# Nanobody mutations against a bacterial peptidase C39 domain-containing protein

Target, a bacterial peptidase C39 domain-containing protein (possibly one domain of it): MLEPVVQEEATGCGIASVANILGKTYSEMKAVANAMGIHAPDKSLWSDTQYVRRMLSSAGVKTSADETPFESWEALPNLALLSIKHHQEEGKDYWHWVVFKRVGGQPFVLDSASYLPSNIRQDFDAMQPKWFIEVENA

Starting binder, a 113-residue nanobody (VHH): EVQLVESGGGVVQPGGSLRLSCVASRITFNFKVMAWYRQTPGNQRDWLATITFEGGADYADSVKGRFTVSRDNAKNTVYLQMNSLRPEDTALYYCRDFFSDYWGQGTLVTVSS

Predicted complex (target, then binder):
């Protein structure tokens, strides 16, 4: 059964997405992140992809070395970090982290945003992912 | 299986100090991320501090500046140095291997005049 994490900080989607992957609460994952020097309000991280890899590595979970361009929902691996809601501010790219996961062959997106009516999404056409990071067996 | 054993608890006066230890007893123990918690009767365990294998740490606001977590990786041991103790620090103190979800049995700290 899916039990999605809801982010508890306005810019905490990266921490929340890792928590979703590792089966931890937001507050538990935040404690690990902050101990590593990763803080949701740190604006330098909002255009960075490495800190989510660092958090997963601390739990022994491997990820692909590079971001892979999104081609189709069908081509996604069974577990991935996705980037959605791409926008630019002052020449920098920003995005929202979500988790793509297949359970019993069925695709789901775990989206931690606190304003959503459900944090388990299947409205694939409403999401425009730009790239993903494959997450290997946790 | 992993076994975690806390020690160093006892009775101390307000303003005093104690050092708790948590020793892992299995060689296959994954000792990467460790945490300290405390619990008073009838309440949930409260998070206090987390330490990574490299020694980075984070603390709950209630103990920041008074408590310091450290580790000796060669001894599979994590420590909690508790200074400026207050009566509200009285609790059963636990260590946790964070990603494997193993807990110790706890060590009692009583802060009383």
């Amino acid at each position: 059964m899916l039990e999605p994490v809801v982010q508890e900080e306005a810019t905490g989607c990266g921490i929340a997405s890792v928590a979703n992957i590792l089966g931890k609460t937001y507050s538990e994952m935040k404690a690990v992140a902050n101990a590593m020097g990763i803080h949701a309000p740190d604006k330098s991280l909002w255009s960075d992809t490495q800190y989510v890899r660092r958090m997963l590595s601390s739990a022994g979970v491997k990820t692909s070395a590079d971001e892979t361009p999104f081609e189709s929902w069908e081509a996604l691996p069974n577990l991935a970090l996705l980037s959605i809601k791409h926008h630019q501010e002052e020449g920098k790219d920003y995005w929202h982290w979500v988790v793509f996961k297949r359970v019993g062959g069925q695709p789901f997106v775990l989206d931690s945003a606190s304003y959503l009516p459900s944090n388990i999404r299947q409205d694939f056409d409403a999401m425009q992912p730009k790239w993903f990071i494959e997450v290997e067996n946790a | 299986e992993v076994q975690l054993v806390e020690s160093g608890g006892g009775v101390v006066q307000p303003g005093g100090s104690l050092r708790l230890s948590c020793v892992a007893s299995r060689i296959t123990f994954n000792f990467k991320v460790m945490a300290w918690y405390r619990q008073t009767p009838g309440n949930q365990r409260d998070w206090l501090a987390t330490i990574t294998f490299e020694g980075g740490a984070d603390y709950a606001d209630s103990v920041k500046g008074r408590f310091t977590v450290s580790r000796d990786n060669a001894k599979n041991t994590v420590y909690l140095q508790m200074n400026s103790l207050r009566p509200e620090d009285t609790a059963l103190y636990y260590c946790r291997d964070f990603f494997s979800d193993y807990w110790g049995q706890g060590t009692l700290v009583t802060v009383s005049s």

The site was mostly helical. It combined a largely nonpolar surface (target L22, A31, V32, N34, A35, S58 and A59) with two charges, target E28 in a helix and target K24 in a loop. In the binder, V33 of CDR1, framework W47, and T50, T52 and D58 of CDR2 covered the stretch from target A31 to A35. The binder's CDR3 supplied F98 and F99 for packing and R96 and D101 for salt bridges.

All structures and binding effects described here were computed, not measured. Numbering is sequential along each chain and follows no antibody scheme. Residues belong to the binder unless marked as the target's, and the parent sequence means the best design at the time.

1. D58H/R96Y replaced a CDR2 aspartate that rested against target N34 and A35, and a CDR3 arginine that formed a salt bridge with target E28 near the like charge of target K24. After these mutations, the binder was predicted to bind far more loosely, and the parent sequence was kept. The candidate could not be placed reliably on the target. Loss of the salt bridge was a plausible cause, but the two mutations were not separated.

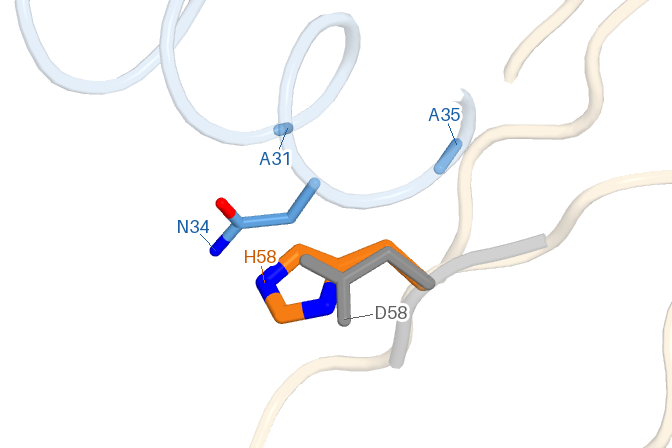
D58H beside target A31, N34 and A35, with the old side chain in gray, the new one in orange and target residues in blue. In every panel, a dashed line is a polar contact in that particular model; the description keeps to bonds found in a majority of the models.

2. T50S/F99K changed a CDR2 threonine touching target V32 and a CDR3 phenylalanine touching target L22, K24, V32, S58 and A59. In the predictions, this candidate performed far worse than the parent sequence and was dropped. Its binding position was uncertain. A lysine probably suited neither the nonpolar patch nor the neighboring target K24, although losing the threonine's methyl group may also have mattered.

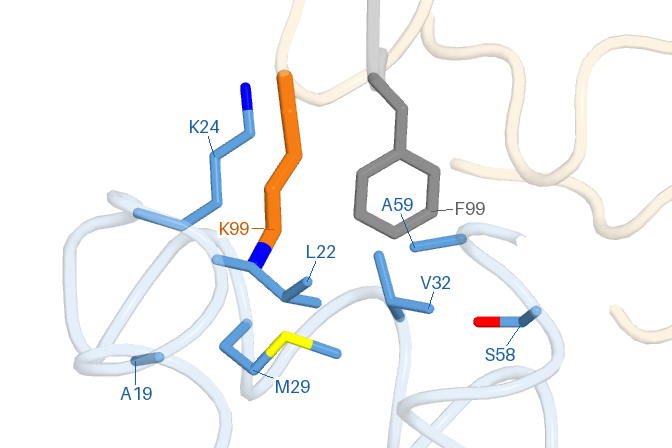
F99K laid onto the earlier design's pose, among target residues including L22, K24, V32 and A59.

3. N30R/T52I altered a CDR1 asparagine with no lasting target contact and a CDR2 threonine lying against target A35. The modelled interaction gained strength over the parent sequence, and both mutations were carried forward. I52 reached target M36 as well as A35, and D58 added a contact with target A31, while R30 stayed unengaged. A larger nonpolar side chain against alanine and methionine was the likelier explanation, though T52I was never tried alone.

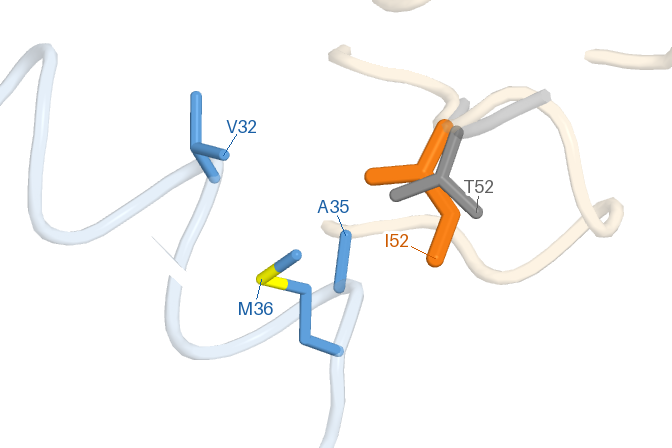
T52I beside target V32, A35 and M36.

4. I52L/A57L changed the isoleucine on target A35 and M36, and a CDR2 alanine that only grazed target A35. Next to the parent sequence, the candidate was predicted to bind much worse, and it was discarded. Both leucines kept the contacts of the residues they replaced, but V33 lost target V32 and D58 lost target A31. Different branching at position 52 or extra bulk at 57 may have shifted the surrounding packing.

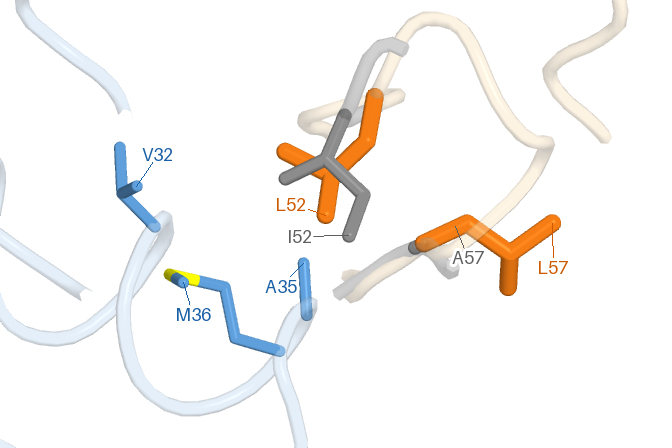
I52L and A57L with target V32, A35 and M36.

5. D58A shortened the aspartate that lay against target A31, N34 and A35. With this mutation, the binder was expected to bind less tightly, so D58 stayed. The alanine still touched target N34 and A35 but no longer met target A31. The aspartate had no salt bridge to lose, so its reach or its polarity beside target N34 may have been what helped.

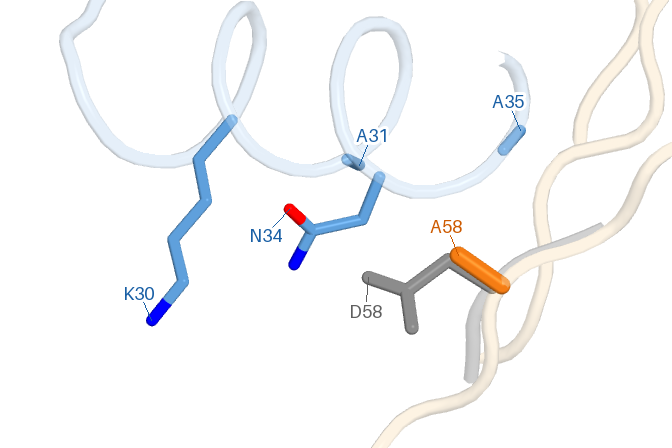
D58A beside target K30, A31, N34 and A35.

6. R30V replaced the CDR1 arginine, which had no stable partner on the target. The mutant was predicted to bind about as the parent sequence did, and R30 was retained. Valine found no partner either. Similar results from such different side chains suggested a tolerant position, and supported T52I as the useful mutation in candidate 3.

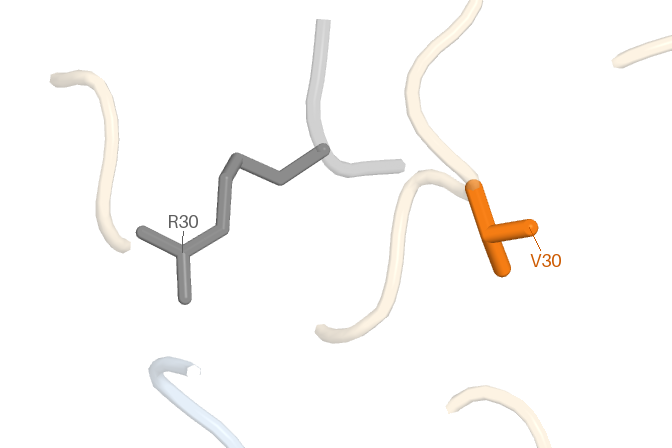
R30V with the old binder laid onto the new pose and no target residue close enough to be drawn.

7. F31M/K32G changed two CDR1 residues, a phenylalanine without persistent target contact and a lysine that brushed target S57 and S58. After these mutations, the binder was predicted to bind tighter, and the candidate became the parent sequence. Neither new residue held a target contact, and D58 lost target A31. The contacts did not explain the gain or show which mutation produced it.

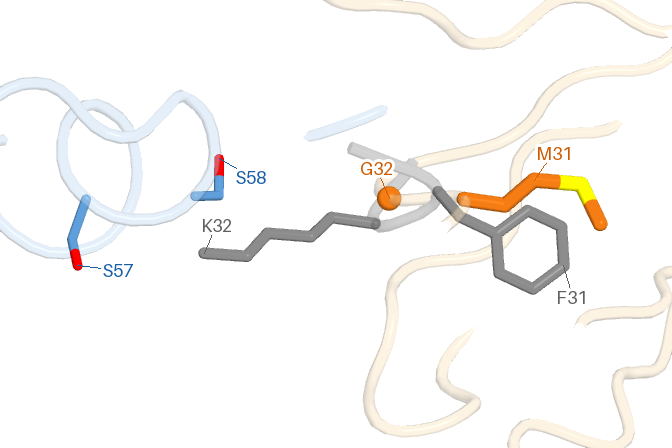
F31M and K32G near target S57 and S58.

8. R96N removed the arginine that paired with target E28 and sat close to target K24. The candidate's computed performance was far worse than that of the parent sequence, which was kept. N96 made no sustained contact, and F99 came away from target K24. A short, neutral side chain could not replace the salt bridge, which apparently outweighed any repulsion between the arginine and target K24.

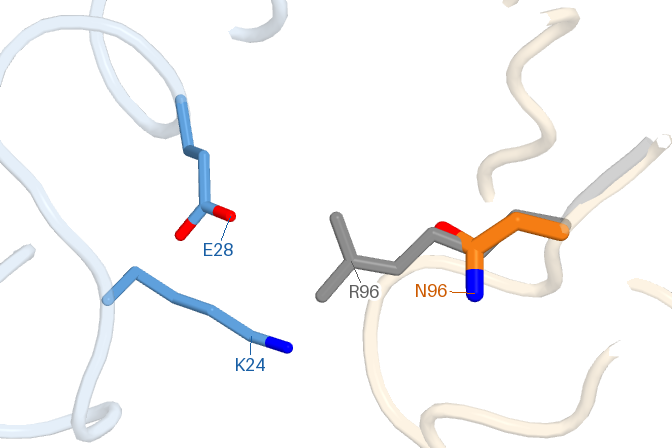
R96N with target K24 and E28.

9. A57P/R96K replaced the alanine at the edge of target A35 and the arginine bridging to target E28. The predicted interaction lost a great deal of strength against the parent sequence, and neither mutation was kept. No dependable bound arrangement emerged, although position 96 remained positive. Lysine may have lacked arginine's reach and hydrogen-bonding geometry, or proline may have distorted CDR2.

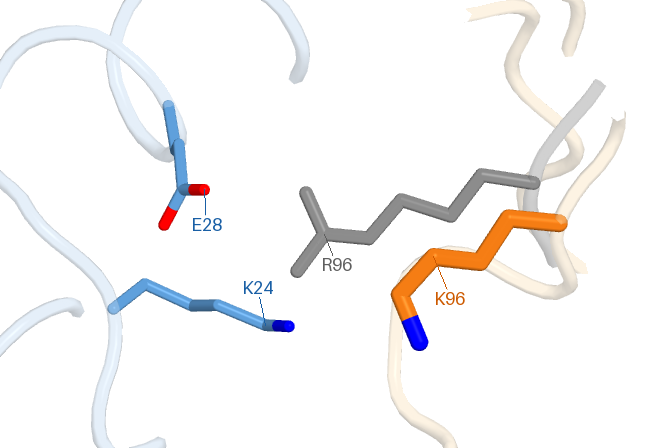
R96K with target K24 and E28.

10. A57I enlarged the alanine that lightly touched target A35. The candidate was predicted to bind about as well as the parent sequence and was not adopted. I57 still only grazed target A35, and F99 lost its contact with target K24. Bulk at position 57 seemed tolerable, which pointed tentatively to I52L as the problem in candidate 4.

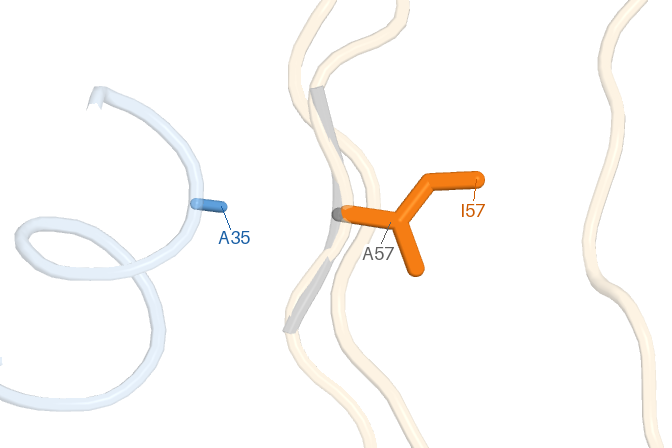
A57I beside target A35.

11. V33Y put an aromatic ring in place of the CDR1 valine resting on target V32. With this mutation, the binder was expected to bind far less tightly, and V33 stayed. Y33 touched target V32 and S58, and F98 gained target M29, but F99 lost target L22 and K24. The tyrosine probably crowded F99 out of place, at a cost the added contacts did not repay.

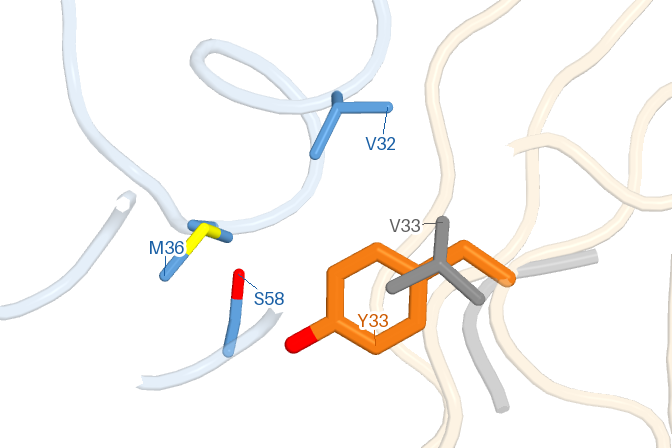
V33Y with target V32, M36 and S58.

12. D58N/R96F neutralized both the aspartate on target N34 and A35 and the arginine paired with target E28. The mutant was predicted to bind far less avidly than the parent sequence and was set aside. Its placement was too uncertain to assign contacts. Phenylalanine cannot form a salt bridge, and candidate 8 suggested that this loss could be enough. The effect of D58N remained unknown.

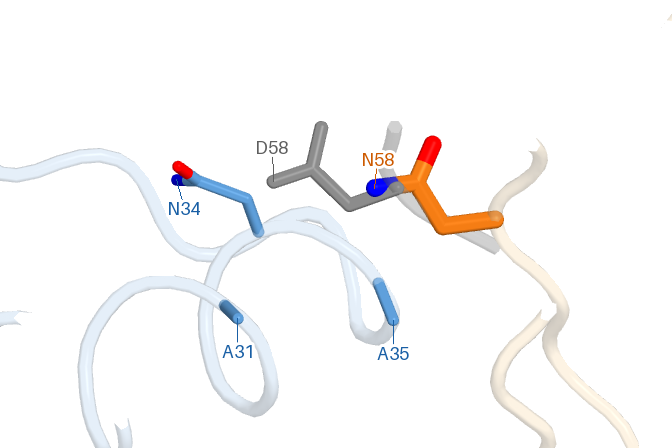
D58N beside target A31, N34 and A35.

13. D58L/R96F made the same mutation opposite target E28, this time with leucine replacing the aspartate on target N34 and A35. After these mutations, predicted binding was much looser, and the parent sequence stood. Again, no reliable complex was obtained. A nonpolar residue at position 58 apparently could not make up for the missing arginine.

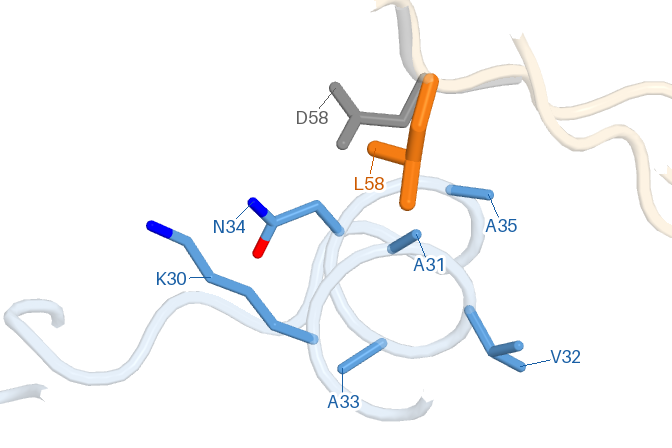
D58L laid onto the earlier design's pose, beside target residues K30 through A35.

14. F98L changed the CDR3 phenylalanine that lay against target K24, E28 and V32 and made a backbone hydrogen bond to target K24. In the predictions, the candidate performed better than the parent sequence and replaced it. L98 kept the hydrogen bond and the packing with target K24 and E28 but gave up target V32, while D58 regained target A31. The smaller nonpolar side chain may have let the rest of the binder settle more closely.

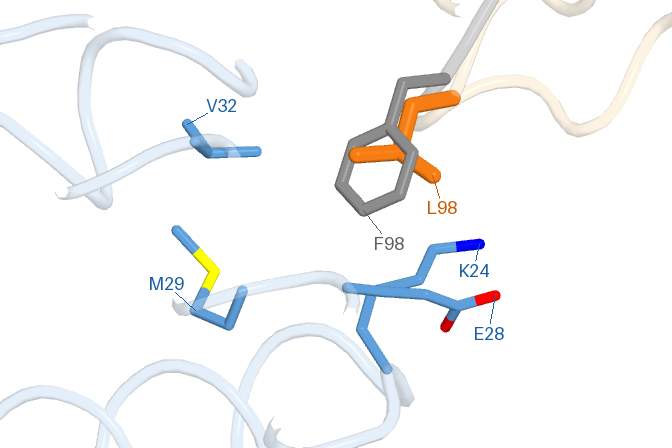
F98L with target K24, E28, M29 and V32.

15. D101N removed the charge of the CDR3 aspartate that formed a salt bridge with target K24. The modelled interaction kept roughly the strength of the parent sequence, and D101 was retained. N101 made only glancing contact with target K24. This salt bridge therefore seemed to contribute little, unlike the one from R96.

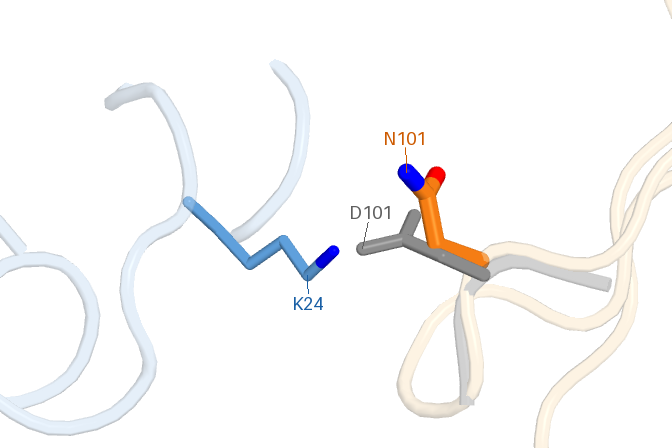
D101N beside target K24.

16. G56V added a branched side chain to a CDR2 glycine that skimmed target A35. Next to the parent sequence, the candidate was predicted to bind far worse, and it was dropped. It had no well-defined position on the target. The loop may have needed a backbone shape that favors glycine, or there may have been no room for valine.

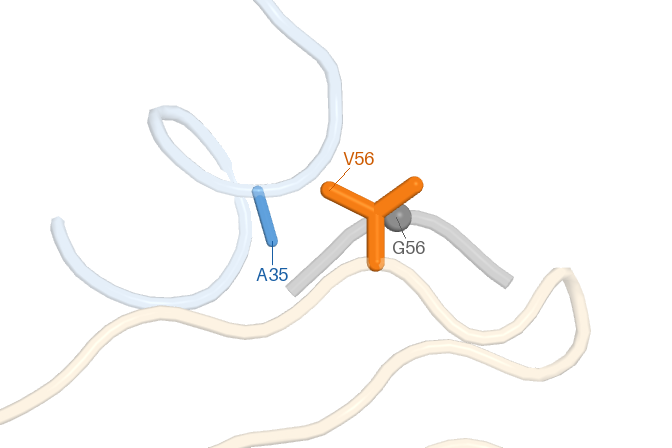
G56V beside target A35.

17. D101E lengthened the acidic side chain paired with target K24. With this mutation, the binder was expected to bind about as tightly, and the parent sequence was unchanged. E101 preserved the salt bridge. Together with D101N, this suggested that neither exact length nor charge was critical here.

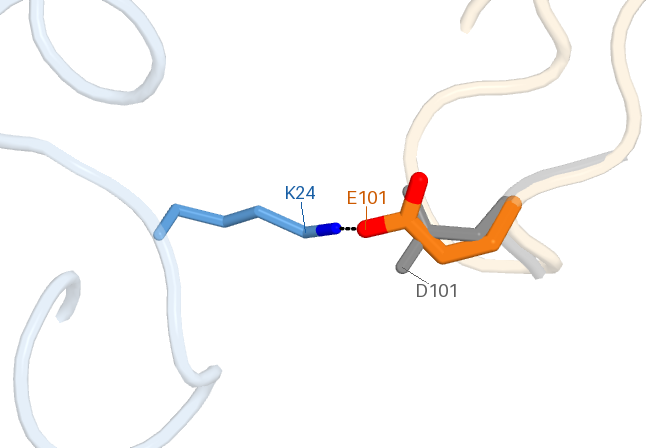
D101E beside target K24.

The best design was candidate 14, which carried N30R/F31M/K32G/T52I/F98L. It was predicted to bind far better than the starting nanobody, and its interface was modelled with confidence.

Final sequence: EVQLVESGGGVVQPGGSLRLSCVASRITFRMGVMAWYRQTPGNQRDWLATIIFEGGADYADSVKGRFTVSRDNAKNTVYLQMNSLRPEDTALYYCRDLFSDYWGQGTLVTVSS

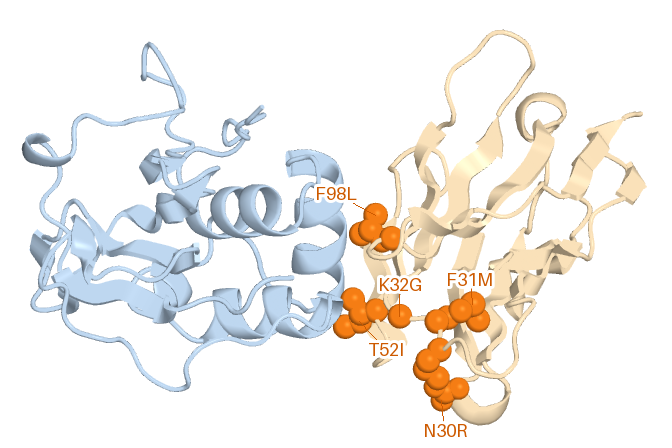
The final complex, with the target in pale blue, the binder in pale orange and side chains that differ from the start as orange spheres.

In CDR3, the predictions favored arginine at position 96, opposite target E28, and every candidate lacking it fared far worse. They preferred leucine to phenylalanine at 98. The best design kept F99 spread across target L22, K24, M29, S58 and A59, although its only replacement came with a second mutation.

Along the target helix from A31 to M36, the predictions favored nonpolar isoleucine at binder position 52, on the evidence of paired mutations, and aspartate over alanine at 58. W47 and T50 completed that surface but were never varied alone. Small residues were preferred at 33 (valine, which ended against target S58) and 56 (glycine), and M31 with G32 helped as a pair for unclear reasons. Positions 30, 57 and 101 tolerated the single mutations tried without gaining from them. The changes to avoid, by these predictions, were removing R96, adding bulk at 33 or 56 and, less certainly, placing a positive charge at 99 or leucine at 52.